# Nanobody mutations against an Oscillospiraceae anti-sigma factor antagonist

The target was an anti-sigma factor antagonist from Oscillospiraceae.

Target sequence: MEIEATSADRNLLLEMKGELDHHGARNALRELELSIDAALPKKLVLDLAGVTFMDSSGIALILRAQQRMQLLDGSLLVRNVPQQARRVLDAAGIGRLVTIR

Starting nanobody, numbered sequentially along the chain: QVQLQESGGGLVQPGGSLRLSCAASGSISSLDLMGWYRQAPGKQREPVAISVNEDFTNYAEPVKGRFTISRDNAQNKVYLQMNSLKPEDTAVYYCWLMKDRNGEQSWGQGTQVTVSS

The predicted pose of the binder on its target:
């Protein structure tokens, strides 16, 4: 799992590439938290265009990011969700907790 | 395949409290997601609270500050403490689990919560 971070004007974009399984999500969470702590953003965007697989570890990552942003009084947007990951998120109704476009 | 059994539902007056309990049969990893969903008459089932672990939880907006999810991984249980109950909380509450390894979902049979004077 690889992450490319772009930060400007209290916006943080994380472009994610690879698998959001147990190993990939654990690695990605550490990078996500470091990026948030460094930028202290008002808006976080998780771009999943490069995500090739997701299971419940990916859901856990998204939910942790949501809680982190709520503690900062900011917002989270998840975008560009590939078909397989979309099915996982829809099956759990995650769009009712997290903004997904 | 994990089986889930809810308990603790019932009839309560507005402003009252209930504590839901869910017991899971089978092996539960600390990485598995556990939580509560609800379905009111004529509405779709919706998430109420989802626990990633004891320190990381998400609540649906209507229940924030009133409901608290907790999880006992050693006993394979999850709880939902519901305070300041309102008539709009009336629903069947379902325990839910999603396995970390393969994304398989398990649902309980549901427990009725009715908030009415």
């Amino acid at each position: 799992m690889e992450i490319e971070a772009t930060s400007a004007d209290r916006n943080l974009l994380l472009e994610m590439k690879g698998e959001l399984d147990h190993h990939g999500a654990r690695n990605a969470l550490r990078e996500l938290e470091l990026s948030i702590d460094a930028a202290l953003p008002k808006k976080l965007v998780l771009d999943l265009a490069g995500v090739t697989f997701m299971d419940s570890s990916g859901i856990a990552l998204i939910l942790r990011a949501q809680q982190r942003m709520q503690l900062l009084d900011g917002s989270l947007l998840v975008r560009n969700v590939p078909q397989q990951a979309r099915r996982v998120l829809d099956a759990a109704g995650i769009g009712r907790l997290v903004t997904i476009r | 395949q994990v089986q889930l059994q809810e308990s603790g539902g019932g009839l309560v007056q507005p402003g009252g409290s209930l504590r839901l309990s869910c017991a899971a049969s089978g092996s539960i990893s600390s990485l598995d997601l556990m939580g509560w969903y609800r379905q009111a008459p004529g509405k779709q089932r919706e998430p109420v609270a989802i626990s990633v672990n004891e320190d990381f939880t998400n609540y649906a907006e209507p229940v924030k500050g009133r409901f608290t999810i907790s999880r006992d991984n050693a006993q394979n249980k999850v709880y939902l403490q519901m305070n300041s109950l309102k008539p709009e909380d009336t629903a069947v509450y379902y325990c839910w689990l999603m396995k970390d390894r393969n994304g398989e979902q398990s649902w309980g049979q549901g427990t009725q919560v009715t908030v009415s004077s």

All structures were computed, and every reported effect rests on a model's assessment of the interface rather than on measurement.

## Trial 1: F56Y+N102S

In the binder, CDR2 residue F56 lay against target R64 and Q67, while CDR3 residue N102 had no consistent contact. The pair was predicted to be advantageous and became the parent sequence. Y56 kept the packing and added hydrogen bonds to target E33 and R64, although binder L33 left target A60. The new hydroxyl may have helped, but the mutations were not tested separately.

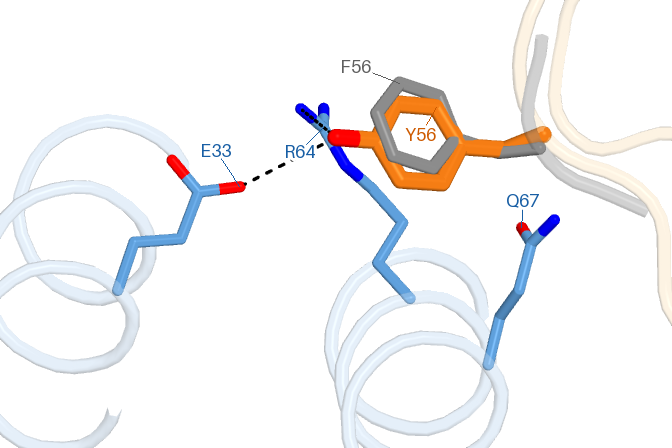
F56Y with target E33, R64 and Q67, showing the old side chain in gray, the new one in orange and target residues in blue. Each close-up shows one of several predicted models, with close polar atoms joined by dashes; the discussion ignores those that don't recur across predictions.

## Trial 2: V52L

V52 in CDR2 rested on the target's helical residues A60, L63 and R64. With leucine, the modelled interface deteriorated. L52 reached R64 and Q67 instead, and the backbone of binder T57 lost its hydrogen bond to target Q67. The longer side chain probably fitted poorly near A60 and L63.

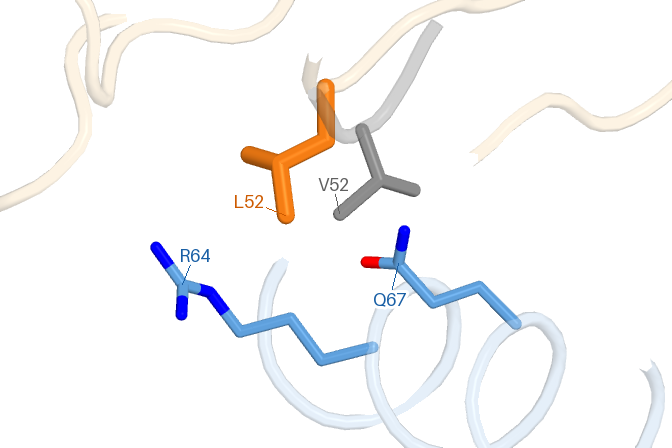
V52L with target R64 and Q67, the old binder superimposed on the new pose.

## Trial 3: K99A

K99 in CDR3 hydrogen-bonded to target S56 through its backbone. Alanine was predicted to be tolerated, and the parent sequence stayed. The bond persisted and binder L33 regained target A60. The lysine side chain appeared dispensable.

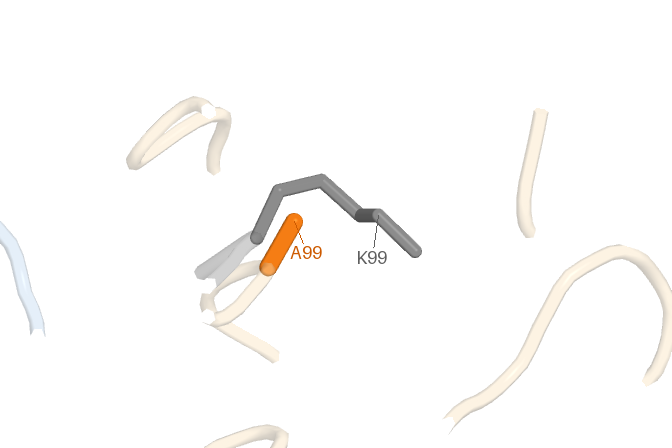
K99A, with no target residue near enough to draw.

## Trial 4: Y56D+D100S

Binder Y56 packed on target R64 and Q67 and hydrogen-bonded to E33 and R64, while the backbone of CDR3 residue D100 bonded to target S56. Predicted binding hardly changed, and the pair was not kept. D56 retained the packing and formed a salt bridge with R64, perhaps offsetting the lost hydrogen bonds. S100 preserved the backbone bond.

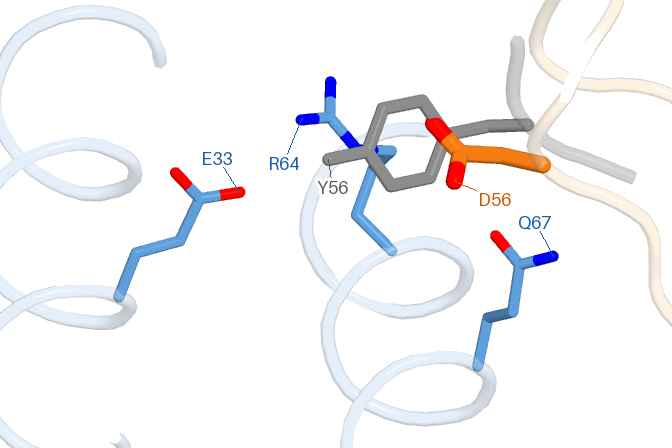
Y56D with target E33, R64 and Q67.

## Trial 5: I50N

I50 in CDR2 sat against target L63 and L97. Asparagine was predicted to be severely damaging. The model could no longer place the binder reliably, so new contacts could not be assigned. A polar amide likely made a poor substitute for a hydrophobic side chain against these leucines.

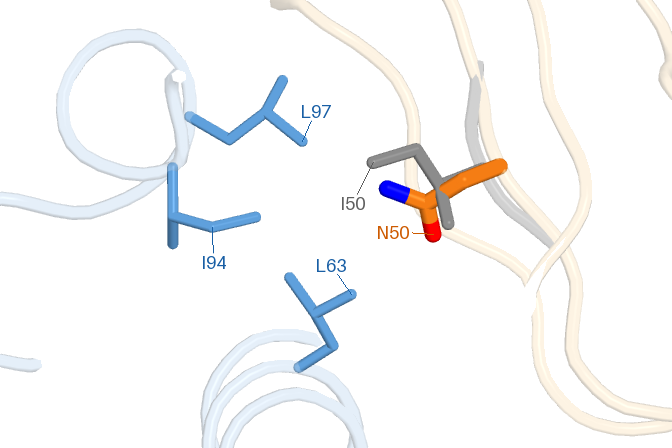
I50N with target L63, I94 and L97, the variant superimposed on the earlier design's pose.

## Trial 6: G103T

G103 in CDR3 had no lasting contact with the target. Threonine was predicted to boost binding greatly, and this variant became the parent sequence. T103 packed on target F53, D55 and V88. Binder L33 also gained target S56 and A60, and binder D100 hydrogen-bonded to target H22. Threonine probably filled vacant space and may have steadied the loop by replacing a flexible glycine.

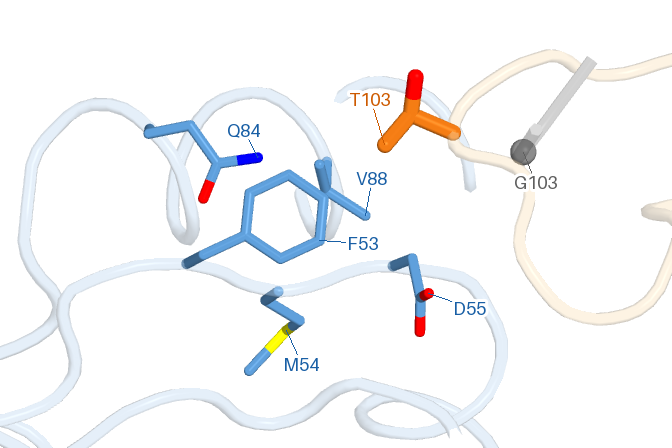
G103T with target F53, M54, D55, Q84 and V88.

## Trial 7: K99Q

Binder K99 still engaged target S56 only through its backbone. Glutamine left the modelled interface about as good as before and was not adopted. The bond survived, as with alanine, again suggesting that the side chain mattered little.

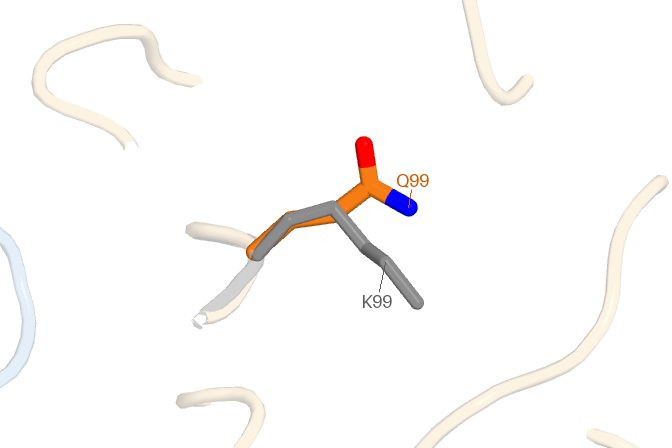
K99Q, with no target residue within drawing range.

## Trial 8: N58V

N58 in CDR2 packed on target L63 and hydrogen-bonded to its backbone. Valine was predicted to diminish binding. V58 touched target L63 and L97 but could not make that bond, and binder V52 lost target R64. The added hydrophobic contact apparently did not compensate for the amide.

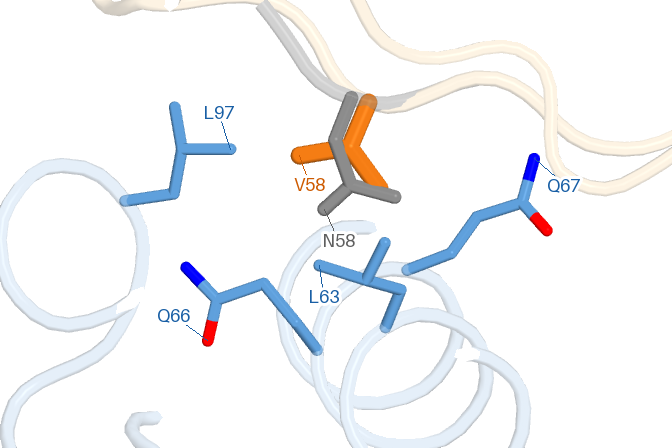
N58V with target L63, Q66, Q67 and L97.

## Trial 9: M98F

M98 in CDR3 lay on target S56 and I59. The modelled interface deteriorated with phenylalanine. F98 additionally reached target V88, but binder T103 lost that contact. Hydrogen bonds from the binder's R101 backbone to target S56 and from binder Q105 to the target's A91 backbone also disappeared. The rigid ring likely crowded its CDR3 neighbours.

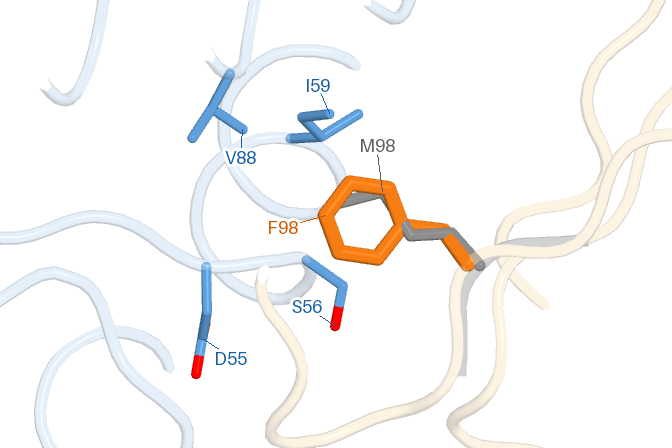
M98F with target D55, S56, I59 and V88.

## Trial 10: L31I

L31 in CDR1 only grazed target H22. Isoleucine was predicted to be tolerated but was not carried forward. Its contact was equally marginal, consistent with a position at the edge of the interface.

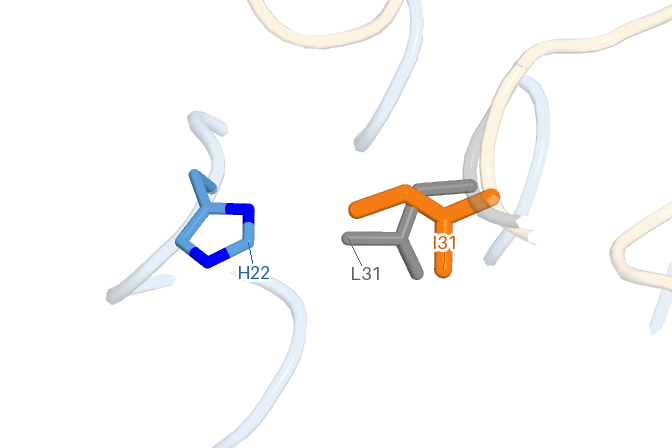
L31I with target H22.

## Trial 11: D100T

Binder D100 hydrogen-bonded to target H22 and S57. Threonine made no appreciable difference to predicted binding, and the parent sequence was retained. T100 merely brushed target H22, S56 and S57, so the aspartate's bonds seemed to contribute little.

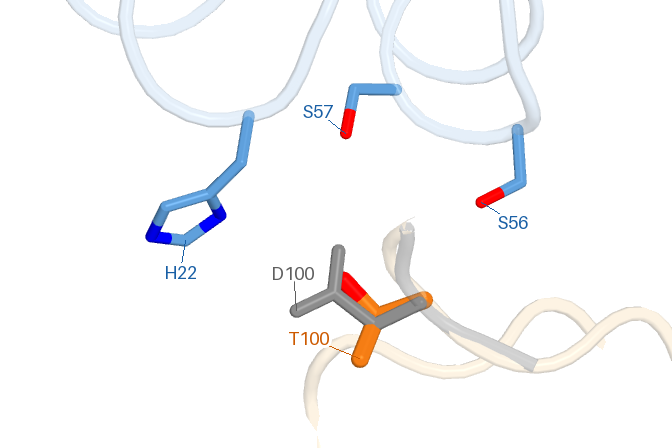
D100T with target H22, S56 and S57.

## Trial 12: M98Y+Q105L

In CDR3, M98 contacted target S56 and I59, while Q105 packed on target A91 and A92 and hydrogen-bonded to the A91 backbone. Together the mutations were predicted to be highly damaging. Y98 extended to target V88 and A92, L105 kept the packing without the bond, and binder D100 lost its bond to target H22. Crowding by the ring, as suspected for M98F, and loss of the amide could both have contributed.

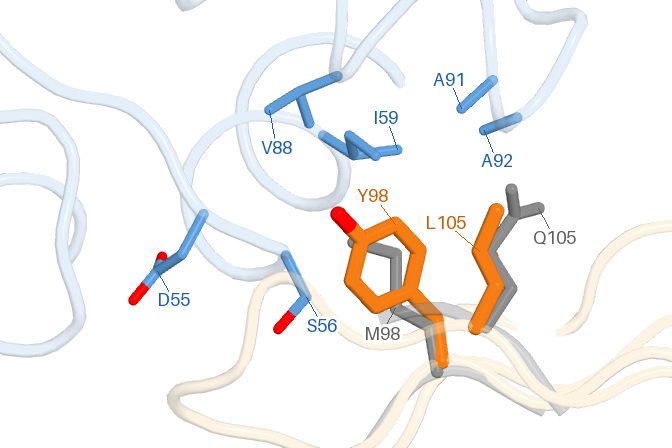
M98Y+Q105L with target D55, S56, I59, V88, A91 and A92.

## Trial 13: T57N+R101K

The backbone of CDR2 residue T57 bonded to target Q67. R101 in CDR3 leaned on target H22 and bonded to target S56 through its backbone. The pair was predicted to be neutral and was set aside. All these contacts remained, plausibly because backbone bonds depend little on the side chain and lysine resembles arginine.

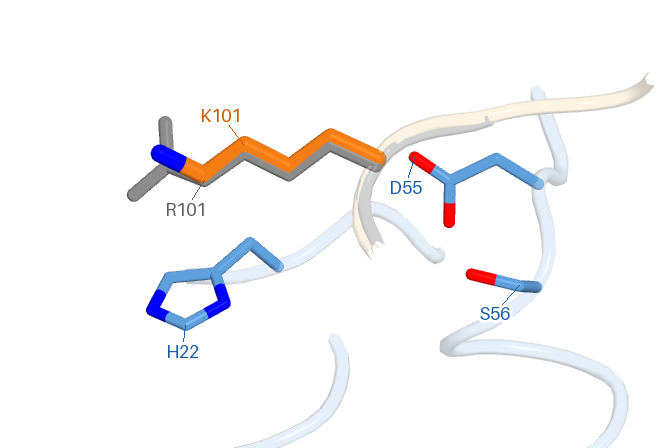
R101K with target H22, D55 and S56.

## Trial 14: L33V

L33 in CDR1 covered target S56, I59 and A60. Shortening it to valine was predicted to diminish binding. V33 lost I59 and scarcely reached the others, and binder Q105 lost its bond to the target's A91 backbone. Leucine's length seemed necessary to reach this helix.

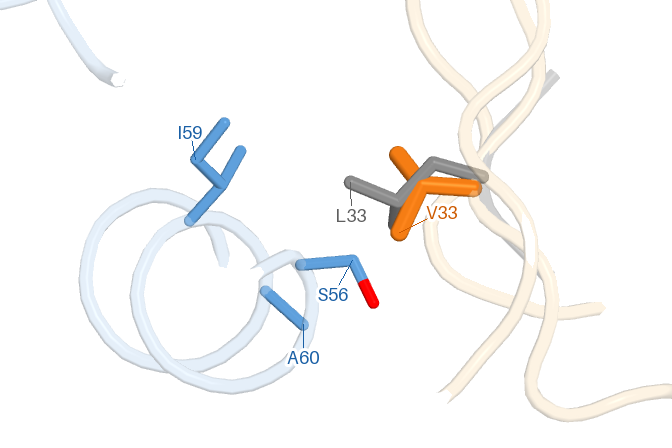
L33V with target S56, I59 and A60.

## Trial 15: Y56V

Binder Y56 rested on target R64 and Q67 and hydrogen-bonded to R64. With valine the modelled interface improved, and the variant became the parent sequence. V56 kept the packing without that bond. The backbone of binder D55 gained a hydrogen bond to target Q67, while binder T103 lost target F53. A compact, branched side chain may have let CDR2 settle better, and the tyrosine hydroxyl was evidently not essential.

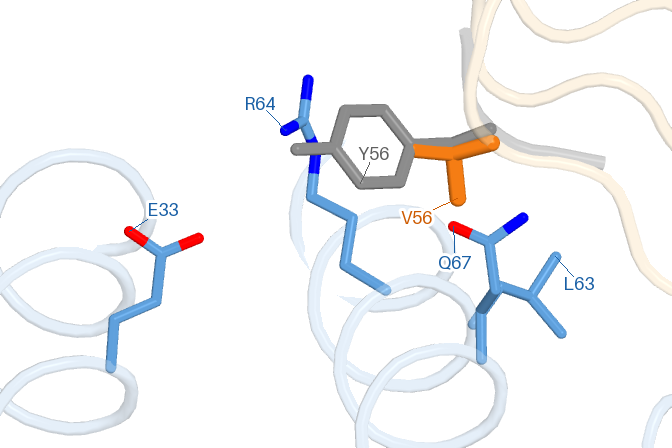
Y56V with target E33, L63, R64 and Q67.

## Trial 16: D100E+R101G

Binder D100 hydrogen-bonded to target H22 and S57. Binder R101 packed on and bonded to H22, and its backbone bonded to target S56. The pair was predicted to be tolerated and was not retained. E100 engaged H22, G101 kept the backbone bond, and binder T103 regained target F53. The arginine side chain appeared replaceable, at least alongside E100.

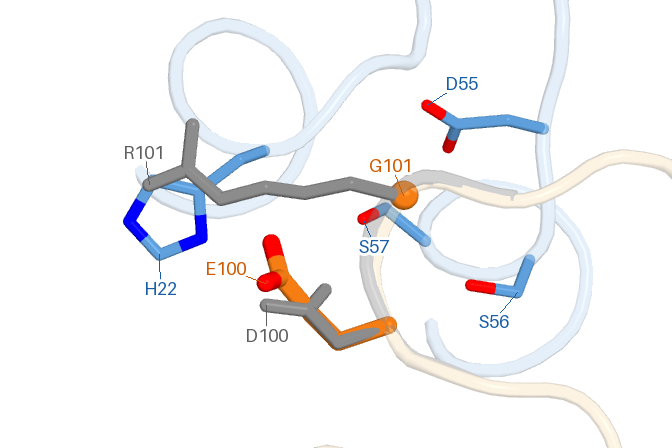
D100E+R101G with target H22, D55, S56 and S57.

## Trial 17: K99P+D100E

The binder's K99 backbone bonded to target S56, and D100 bonded to target H22 and S57. Predicted binding was essentially unchanged, so the parent sequence stood. Even proline preserved the backbone bond, presumably through its carbonyl. E100 made only glancing contact with S56, and binder T103 recovered target F53. Neither original side chain seemed critical.

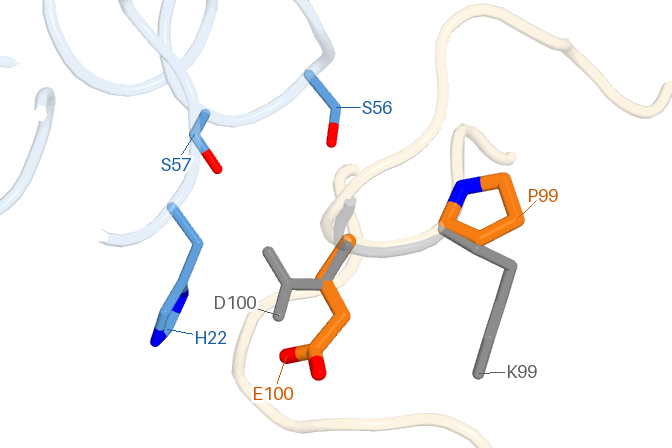
K99P+D100E with target H22, S56 and S57.

## Trial 18: N58Y

Binder N58 packed on target L63 and Q66 and hydrogen-bonded to the L63 backbone. With tyrosine, the modelled interface deteriorated sharply. Y58 added packing on target L97 and bonds to Q66, Q70 and the L97 backbone, while binder T103 and Q105 picked up target F53 and A91. However, the L63 bond vanished, as with valine, and binder L33, V52 and D55 lost target A60, R64 and Q67, respectively. The bulky ring probably made its contacts by shifting the binder against that helix.

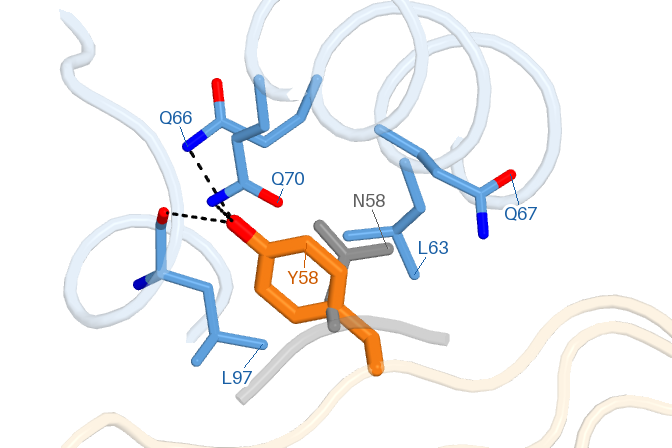
N58Y with target L63, Q66, Q67, Q70 and L97.

## Overall best design

The best design came from trial 15 and carried F56V+N102S+G103T relative to the start. Its modelled interface was much improved and was predicted with confidence.

Final sequence: QVQLQESGGGLVQPGGSLRLSCAASGSISSLDLMGWYRQAPGKQREPVAISVNEDVTNYAEPVKGRFTISRDNAQNKVYLQMNSLKPEDTAVYYCWLMKDRSTEQSWGQGTQVTVSS

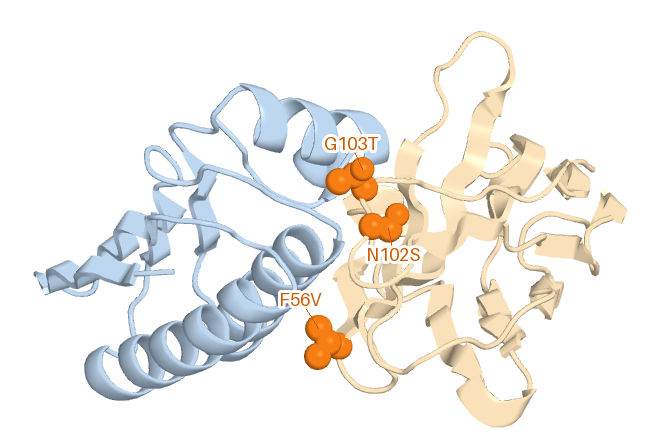
The final complex, with the target in pale blue, the binder in pale orange and side chains that differ from the start as orange spheres.

## What the predictions favored

The predictions favored closely fitting hydrophobic side chains against the target helix from S56 to Q67: binder L33 and M98 at S56 and I59, I50 at L63 and L97, and V52 at A60, L63 and R64. Binder N58 supplied a small amide for the target's L63 backbone, and valine did best at binder position 56. Threonine at 103, beside target D55 and V88, gave the largest predicted gain.

Binder positions 99 to 101 accepted varied side chains, with 99 and 101 holding target S56 through their backbones. Framework residues Y37, E46 and P47 met the target around A92 to L97 but were never varied, and Q105 was never changed alone.

The changes to avoid, according to the predictions, were a polar residue at binder position 50, a shorter one at 33, a longer one at 52, aromatic rings at 58 or 98, and loss of the amide at 58. New contacts did not help when they displaced those along the target helix or within the CDR3 patch.